A minibinder for a LysR family transcriptional regulator

The target is a LysR family transcriptional regulator from Pseudomonadota.

Target sequence: MAAARRAGAGLGGTLRLRFVDSTVNALLPLILRAFQERHPGVDFQLEEGTTAEQVLALRHDRTDVGLVVLPVADAGDVRVEPLLRDRMVAALPDGHLLARRRHIALADLADDPWVMFAAHHGPGMHALLVTACAQAGFAPRVVQQPRQMQTTAGLVAGGIGVALMPRLFVPMQPKGITFCELKGAGSPLAYELAIAYRTPSPLVDALRETARSAVRELGLVAAT

Starting binder sequence: SLELVDLEFKEYVVFEKELLKKNKKLTKLTMKELKEFAKEYMEEVIEELEEEEEDEEEQEEFIEMVKVLFKDYLKEIKKISKKN

Here is the predicted structure of the unmutated complex.
């Protein structure tokens, strides 16, 4: 019965959770697994979305909580709690001359073809990438504009070009792609993830705690 | 939706302002490229609206509102450029 279940099995109900693409390889799976272990009576409703899509969904009560990339513009009454700080790394085809280096300057890639996330599907991240290239002294020659991080990695692995990608996305490395740390002016090229929600609840509070525990368990750098 | 497009443009502006605070030495190349990418973004949004909206009158009204929002964001980009 519902009362006995809450007393013995943790929380119940449905949690509507949205997340950005970069979380899907390591962070999101750990959050989901850990949450379900503590709260087996809770069903998820899951949907990937950009930061702007999630903020809009929260404002219109179409989701309970989101994992977003900062910055968040015009949040209104949406609460935004920084969760972790991450950095961009260079993604190179295995056969690239610089793929054997652990660290490269972004300017070393100035003459390469680029695979760059489409502006419409991630304006903040896109601006980060374009600005980094400009600060390194060049405008990237963009040959493909994929809509998803996973597609970006596949195109790089296939030899189409180079890219910048979140380090958080790296743990599930496809064959044919190598990741290099950035060095020089403007490094590290940092970004943050945050937890966003409008209405506190026991389920939202439990997810916020689970997410912070997952950041610690993965050895990621917490943001404050 | 128009609300989503507005948030997406504002996301650009917030990022650019925060970058300027952290790195006061932006080049003319940086600002030119940000303007070009913002223009490409507007064109992509309009193209998707033309493909998705079947009512020509509603489509035209929405496209005009997107252009007004873009004009406002170009003003914000120009302010950032002039401060550098």
């Amino acid at each position: 019965m519902a009362a006995a279940r809450r007393a013995g099995a943790g929380l119940g109900g449905t949690l509507r959770l949205r997340f950005v693409d970069s979380t899907v390889n390591a962070l999101l799976p750990l959050i989901l697994r850990a949450f379900q272990e503590r709260h087996p009576g809770v069903d998820f409703q899951l949907e990937e979305g950009t930061t702007a899509e999630q903020v809009l969904a929260l404002r219109h009560d179409r989701t309970d909580v989101g994992l977003v990339v900062l910055p968040v513009a015009d949040a209104g009454d949406v609460r935004v709690e920084p969760l972790l700080r991450d950095r961009m790394v260079a993604a190179l085809p295995d056969g690239h001359l610089l793929a054997r280096r652990r660290h490269i300057a972004l300017a070393d890639l100035a003459d390469d073809p680029w695979v760059m996330f489409a502006a419409h599907h991630g304006p903040g991240m896109h601006a980060l990438l374009v600005t980094a290239c400009a600060q390194a002294g060049f405008a990237p020659r963009v040959v493909q504009q994929p809509r998803q991080m996973q597609t970006t990695a596949g195109l790089v692995a296939g030899g189409i070009g180079v890219a910048l990608m979140p380090r958080l996305f790296v743990p599930m490395q496809p064959k044919g792609i190598t990741f290099c740390e950035l060095k020089g002016a403007g490094s590290p090229l940092a970004y943050e993830l945050a937890i966003a929600y409008r209405t506190p609840s026991p389920l939202v509070d439990a997810l916020r705690e689970t997410a912070r525990s997952a950041v610690r368990e993965l050895g990621l750098v917490a943001a404050t | 939706s128009l609300e989503l497009v507005d948030l997406e443009f504002k996301e650009y502006v917030v990022f650019e302002k925060e970058l300027l605070k952290k790195n006061k030495k932006l080049t003319k190349l940086t600002m030119k490229e940000l303007k070009e990418f913002a223009k490409e973004y507007m064109e992509e949004v309009i193209e998707e609206l033309e493909e998705e909206e079947e009512d020509e009158e509603e489509q035209e009204e929405f496209i005009e509102m997107v252009k007004v929002l873009f004009k406002d964001y170009l003003k914000e980009i120009k302010k950032i450029s002039k401060k550098n």

All structures and binding effects here are model predictions, not experimental findings.

Problem: Does the binder mutation p.Glu11Asp leave the target more firmly bound than the starting design does?

Solution: No, less firmly, the model predicts. The acidic side chain in helix 1 becomes shorter, but neither design can be placed reliably on the target, so contacts offer no explanation. The starting design remains the incumbent, the best so far.

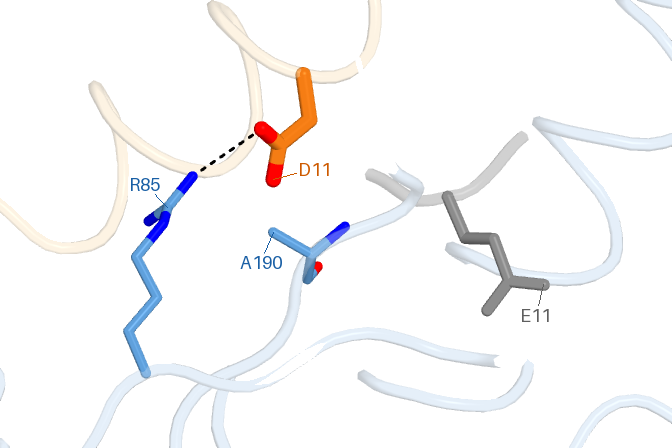
The p.Glu11Asp site, with the old binder laid onto the new pose, the old side chain gray, the new one orange, and target Arg85 and Ala190 blue. Dashes in these pictures mark polar contacts in a single prediction; the description keeps to bonds found in a majority of the models.

Problem: Does p.Leu26Ile, in a binder loop, disrupt association with the target?

Solution: Yes, predicted association suffers. The side chain stays hydrophobic and branches nearer the backbone, but the binding geometry remains uncertain, and so does the cause.

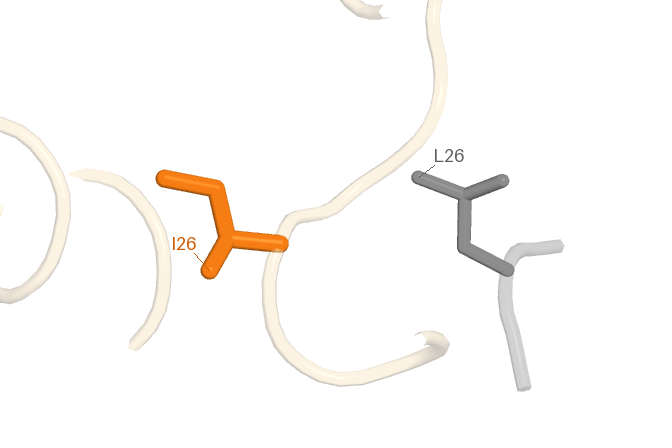
The p.Leu26Ile site, with the old binder laid onto the new pose and no target residue near enough to draw.

Problem: Is p.Glu11Leu an upgrade over the incumbent for binding?

Solution: No, it is a predicted downgrade. Like aspartate, hydrophobic leucine yields no dependable pose from which to read contacts.

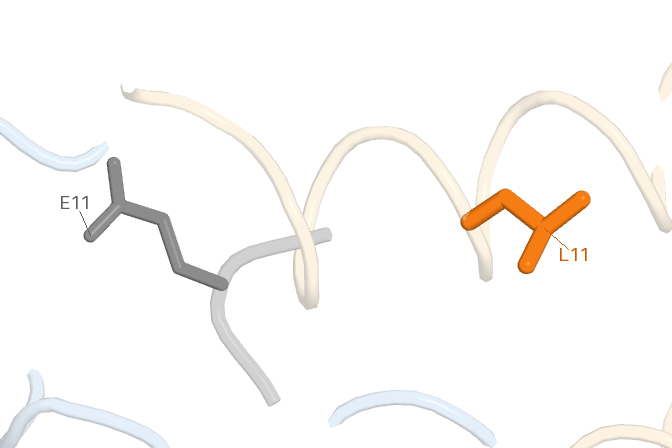
The p.Glu11Leu site, with the old binder superimposed on the new pose and no target residue in drawing range.

Problem: Does p.Glu16Phe, in helix 1, give a firmer hold on the target?

Solution: Yes, the predicted hold is far firmer, and this variant becomes the incumbent. A defined pose emerges, although binder Phe16 makes no consistent target contact. Replacing a charge with an aromatic ring may help indirectly, perhaps by stabilizing the binder's fold.

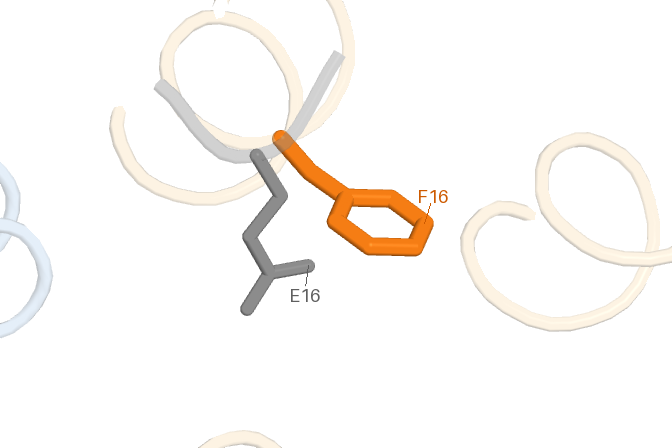
The p.Glu16Phe site, with no target residue close enough to show.

Problem: Does p.Phe15Thr, in helix 1, disrupt association?

Solution: No, predicted association is about the same, and the incumbent keeps Phe15. Its ring lies against target Ala127, Leu128 and Thr131, whereas threonine meets Gly124 and Ala127. Binder Leu19 picks up target Leu128, which may compensate.

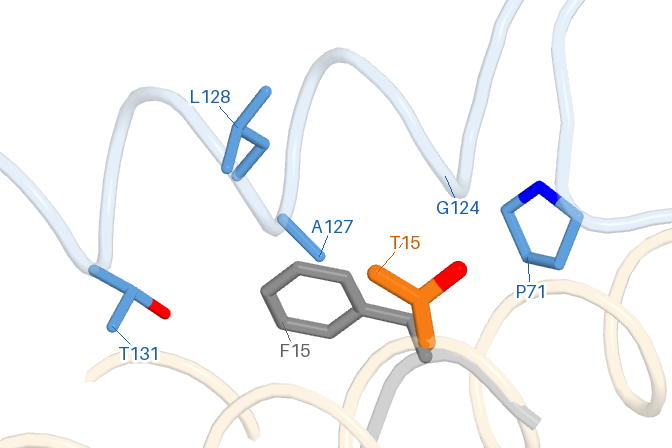
The p.Phe15Thr site with target Pro71, Gly124, Ala127, Leu128 and Thr131.

Problem: Is p.Tyr12Glu, in helix 1, a step up for binding?

Solution: No, it is a predicted step down. Binder Tyr12 rests on target Pro123 and Ala127, while glutamate only grazes these and Gly124. A carboxylate probably suits this nonpolar patch less well than a broad ring.

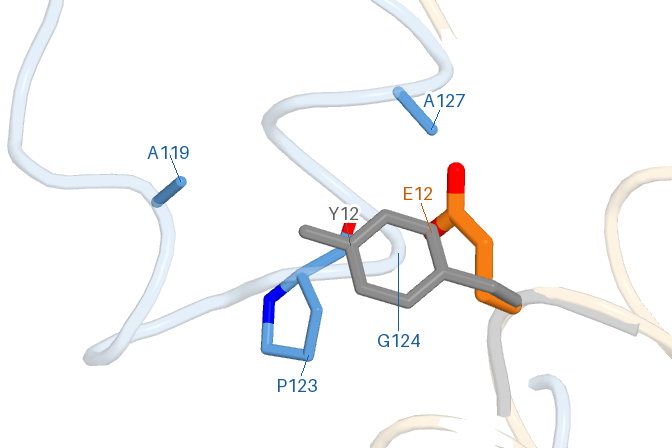
The p.Tyr12Glu site with target Ala119, Pro123, Gly124 and Ala127.

Problem: Is the target held more firmly with p.Lys10Thr in binder helix 1?

Solution: No, less firmly in the model. Binder Lys10 lies against target Asp74 and forms a salt bridge with it. Short, neutral threonine touches target Ala73 instead, and losing the charge pair is the likely cost.

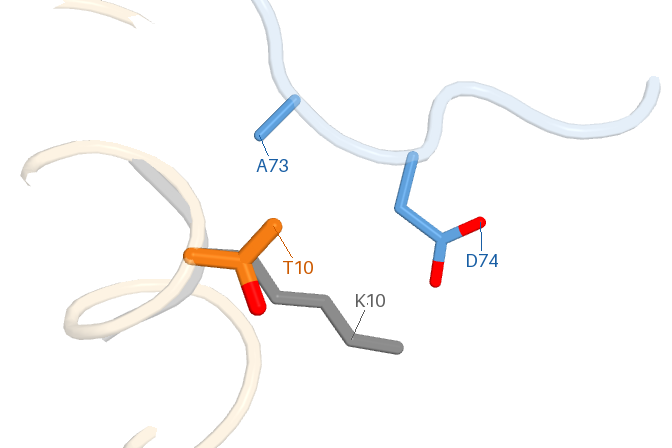
The p.Lys10Thr site with target Ala73 and Asp74.

Problem: Does p.Glu8Met, in helix 1, interfere with association?

Solution: No, predicted association improves, and Met8 joins Phe16 in the incumbent. Both glutamate and methionine touch target Ala52 and Pro123, but a flexible, uncharged chain plausibly suits these nonpolar neighbors better. Binder Glu11 also shifts its hydrogen bond from the backbone of target Gly124 to that of Ala52.

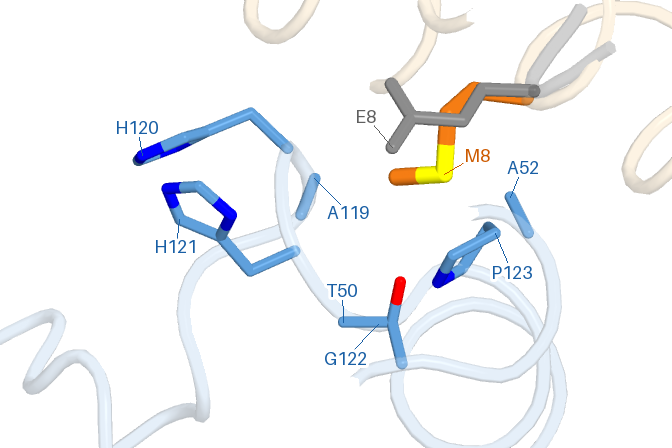
The p.Glu8Met site, with target residues including Ala52, His120 and Pro123.

Problem: Is p.Glu44His, in helix 2, an upgrade for binding?

Solution: Yes, it is a large predicted upgrade, and His44 is carried forward. Binder Glu44 only brushes target Ala118, Ala119 and His120, whereas histidine settles against His120, perhaps because the rings fit well together. The binder loop also gains hydrogen bonds, from the backbones of Lys25 and Thr27 to target Gln135, and from Thr27 to the backbone of target Ala134.

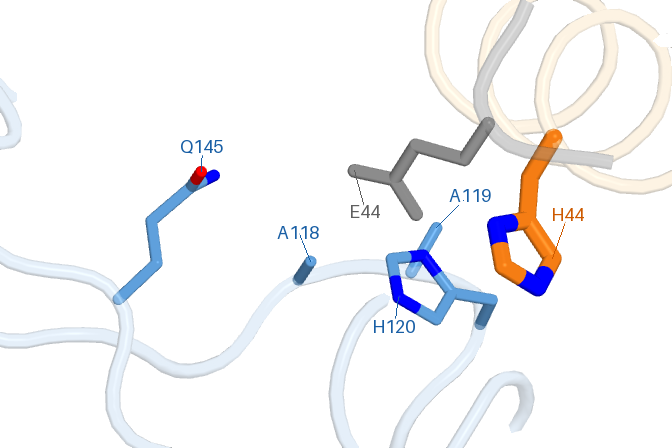
The p.Glu44His site with target Ala118, Ala119, His120 and Gln145.

Problem: Does p.Leu19Ala, in helix 1, leave the target more firmly bound?

Solution: No, predicted binding is far weaker. Binder Leu19 sits against target Thr131, which alanine scarcely reaches, suggesting that hydrophobic bulk matters here. Binder Lys25 also loses its hydrogen bond to target Gln135, and binder Asp6 ends up near the like charge of target Asp74.

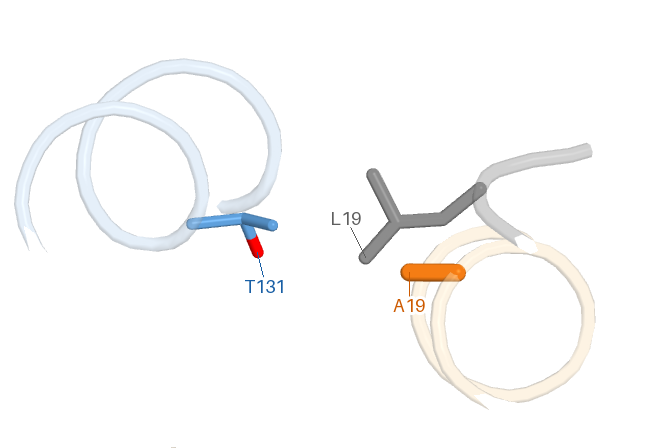
The p.Leu19Ala site with target Thr131.

Problem: With Met8 and His44 now in the binder, does p.Phe15Thr disrupt association?

Solution: Yes, severely, according to the model. Threonine again gives up target Leu128 and Thr131, keeping Ala127 and adding Gly124. Here binder Leu7 also loses target Ala52, Ala73 and Asp74. A mutation tolerated in one background can be costly in another.

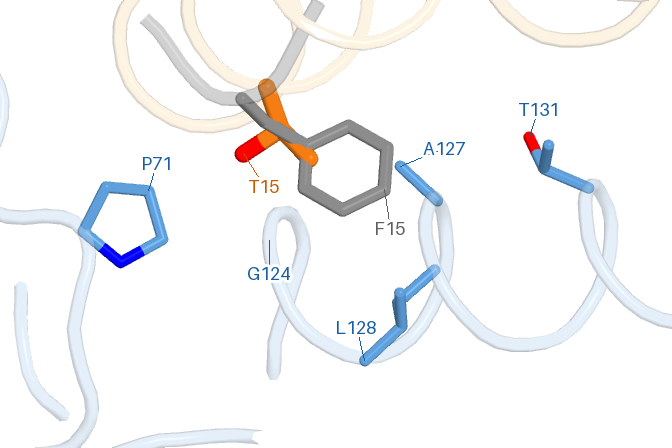
The p.Phe15Thr site in this background, with target Pro71, Gly124, Ala127, Leu128 and Thr131.

Problem: Is p.Glu51Lys, in helix 2, an upgrade over the incumbent?

Solution: No, it is a large downgrade in predicted binding. Neither side chain has a lasting target contact, so direct contacts do not explain the result. The charge reversal may act indirectly: binder Tyr12 loses target Pro123, and binder Thr27 loses its hydrogen bond to target Ala134.

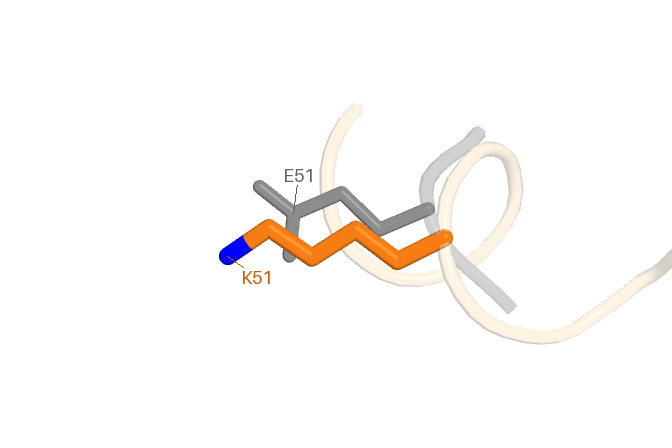
The p.Glu51Lys site, with no target residue near enough to draw.

Problem: Does p.Val68Lys, in helix 3, tighten the hold on the target?

Solution: No, the predicted hold is much looser. Neither residue steadily touches the target, yet the binder loop loses hydrogen bonds to target Ala134 and Gln135. A long, charged chain in place of valine may disturb the binder's own packing.

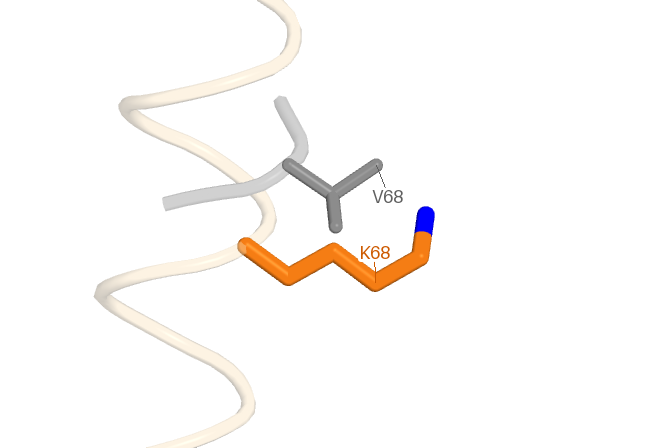
The p.Val68Lys site, with no target residue in drawing range.

Problem: Does p.Met8Phe disrupt association?

Solution: Yes, predicted association suffers greatly. Phenylalanine touches target Pro123 as methionine does, but binder Leu7 loses target Asp74, and loop hydrogen bonds to target Ala134 and Gln135 disappear. Hydrophobicity alone seems insufficient, and a rigid ring may fit poorly where a flexible chain adapts.

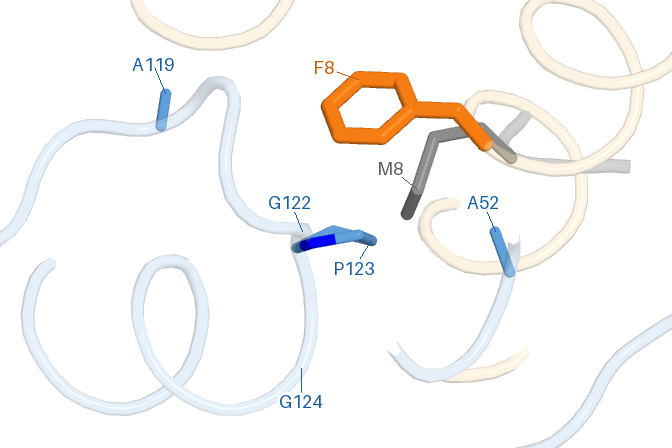
The p.Met8Phe site with target Ala52, Ala119, Gly122, Pro123 and Gly124.

Problem: Is p.Tyr12Gln a step up for binding?

Solution: No, it is a predicted step down. Tyrosine's packing against target Pro123 and Ala127 gives way to glancing contact with these and Gly124. Since neutral glutamine and charged glutamate both fall short, the missing ring is a likelier cause than charge.

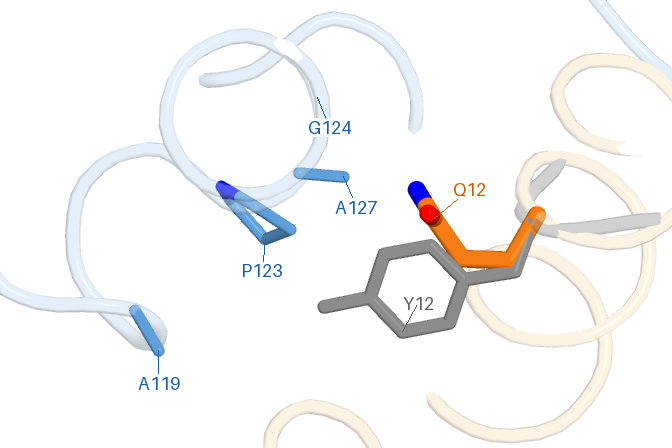
The p.Tyr12Gln site with target Ala119, Pro123, Gly124 and Ala127.

The best design overall combines p.Glu8Met, p.Glu16Phe and p.Glu44His. It has a confidently modelled interface and is predicted to bind far better than the starting design.

Final binder sequence: SLELVDLMFKEYVVFFKELLKKNKKLTKLTMKELKEFAKEYMEHVIEELEEEEEDEEEQEEFIEMVKVLFKDYLKEIKKISKKN

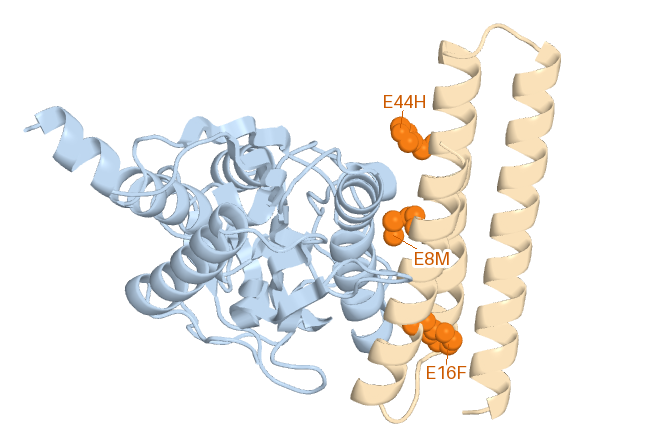
The whole final complex, with the target pale blue, the binder pale orange and the side chains that differ from the start as orange spheres.

The predictions favor a binder whose helix 1 offers largely nonpolar packing: flexible methionine at position 8 for target Pro123, aromatic rings at 12 and 15 for target Pro123, Ala127, Leu128 and Thr131, and leucine at 19 for target Thr131. They also favor a positive charge at 10 opposite target Asp74, and histidine at 44 against target His120. Binder Leu4 and Leu7 add packing around target Ala52 and Leu56, while binder Lys25, Thr27 and Thr30 hydrogen-bond to target Gln135, although no variant tests these residues directly.

Away from the interface, the predictions favor keeping binder Phe16, Glu51 and Val68. In the final background, they argue against smaller side chains at binder positions 12, 15 and 19, phenylalanine at 8, and lysine at 51 or 68.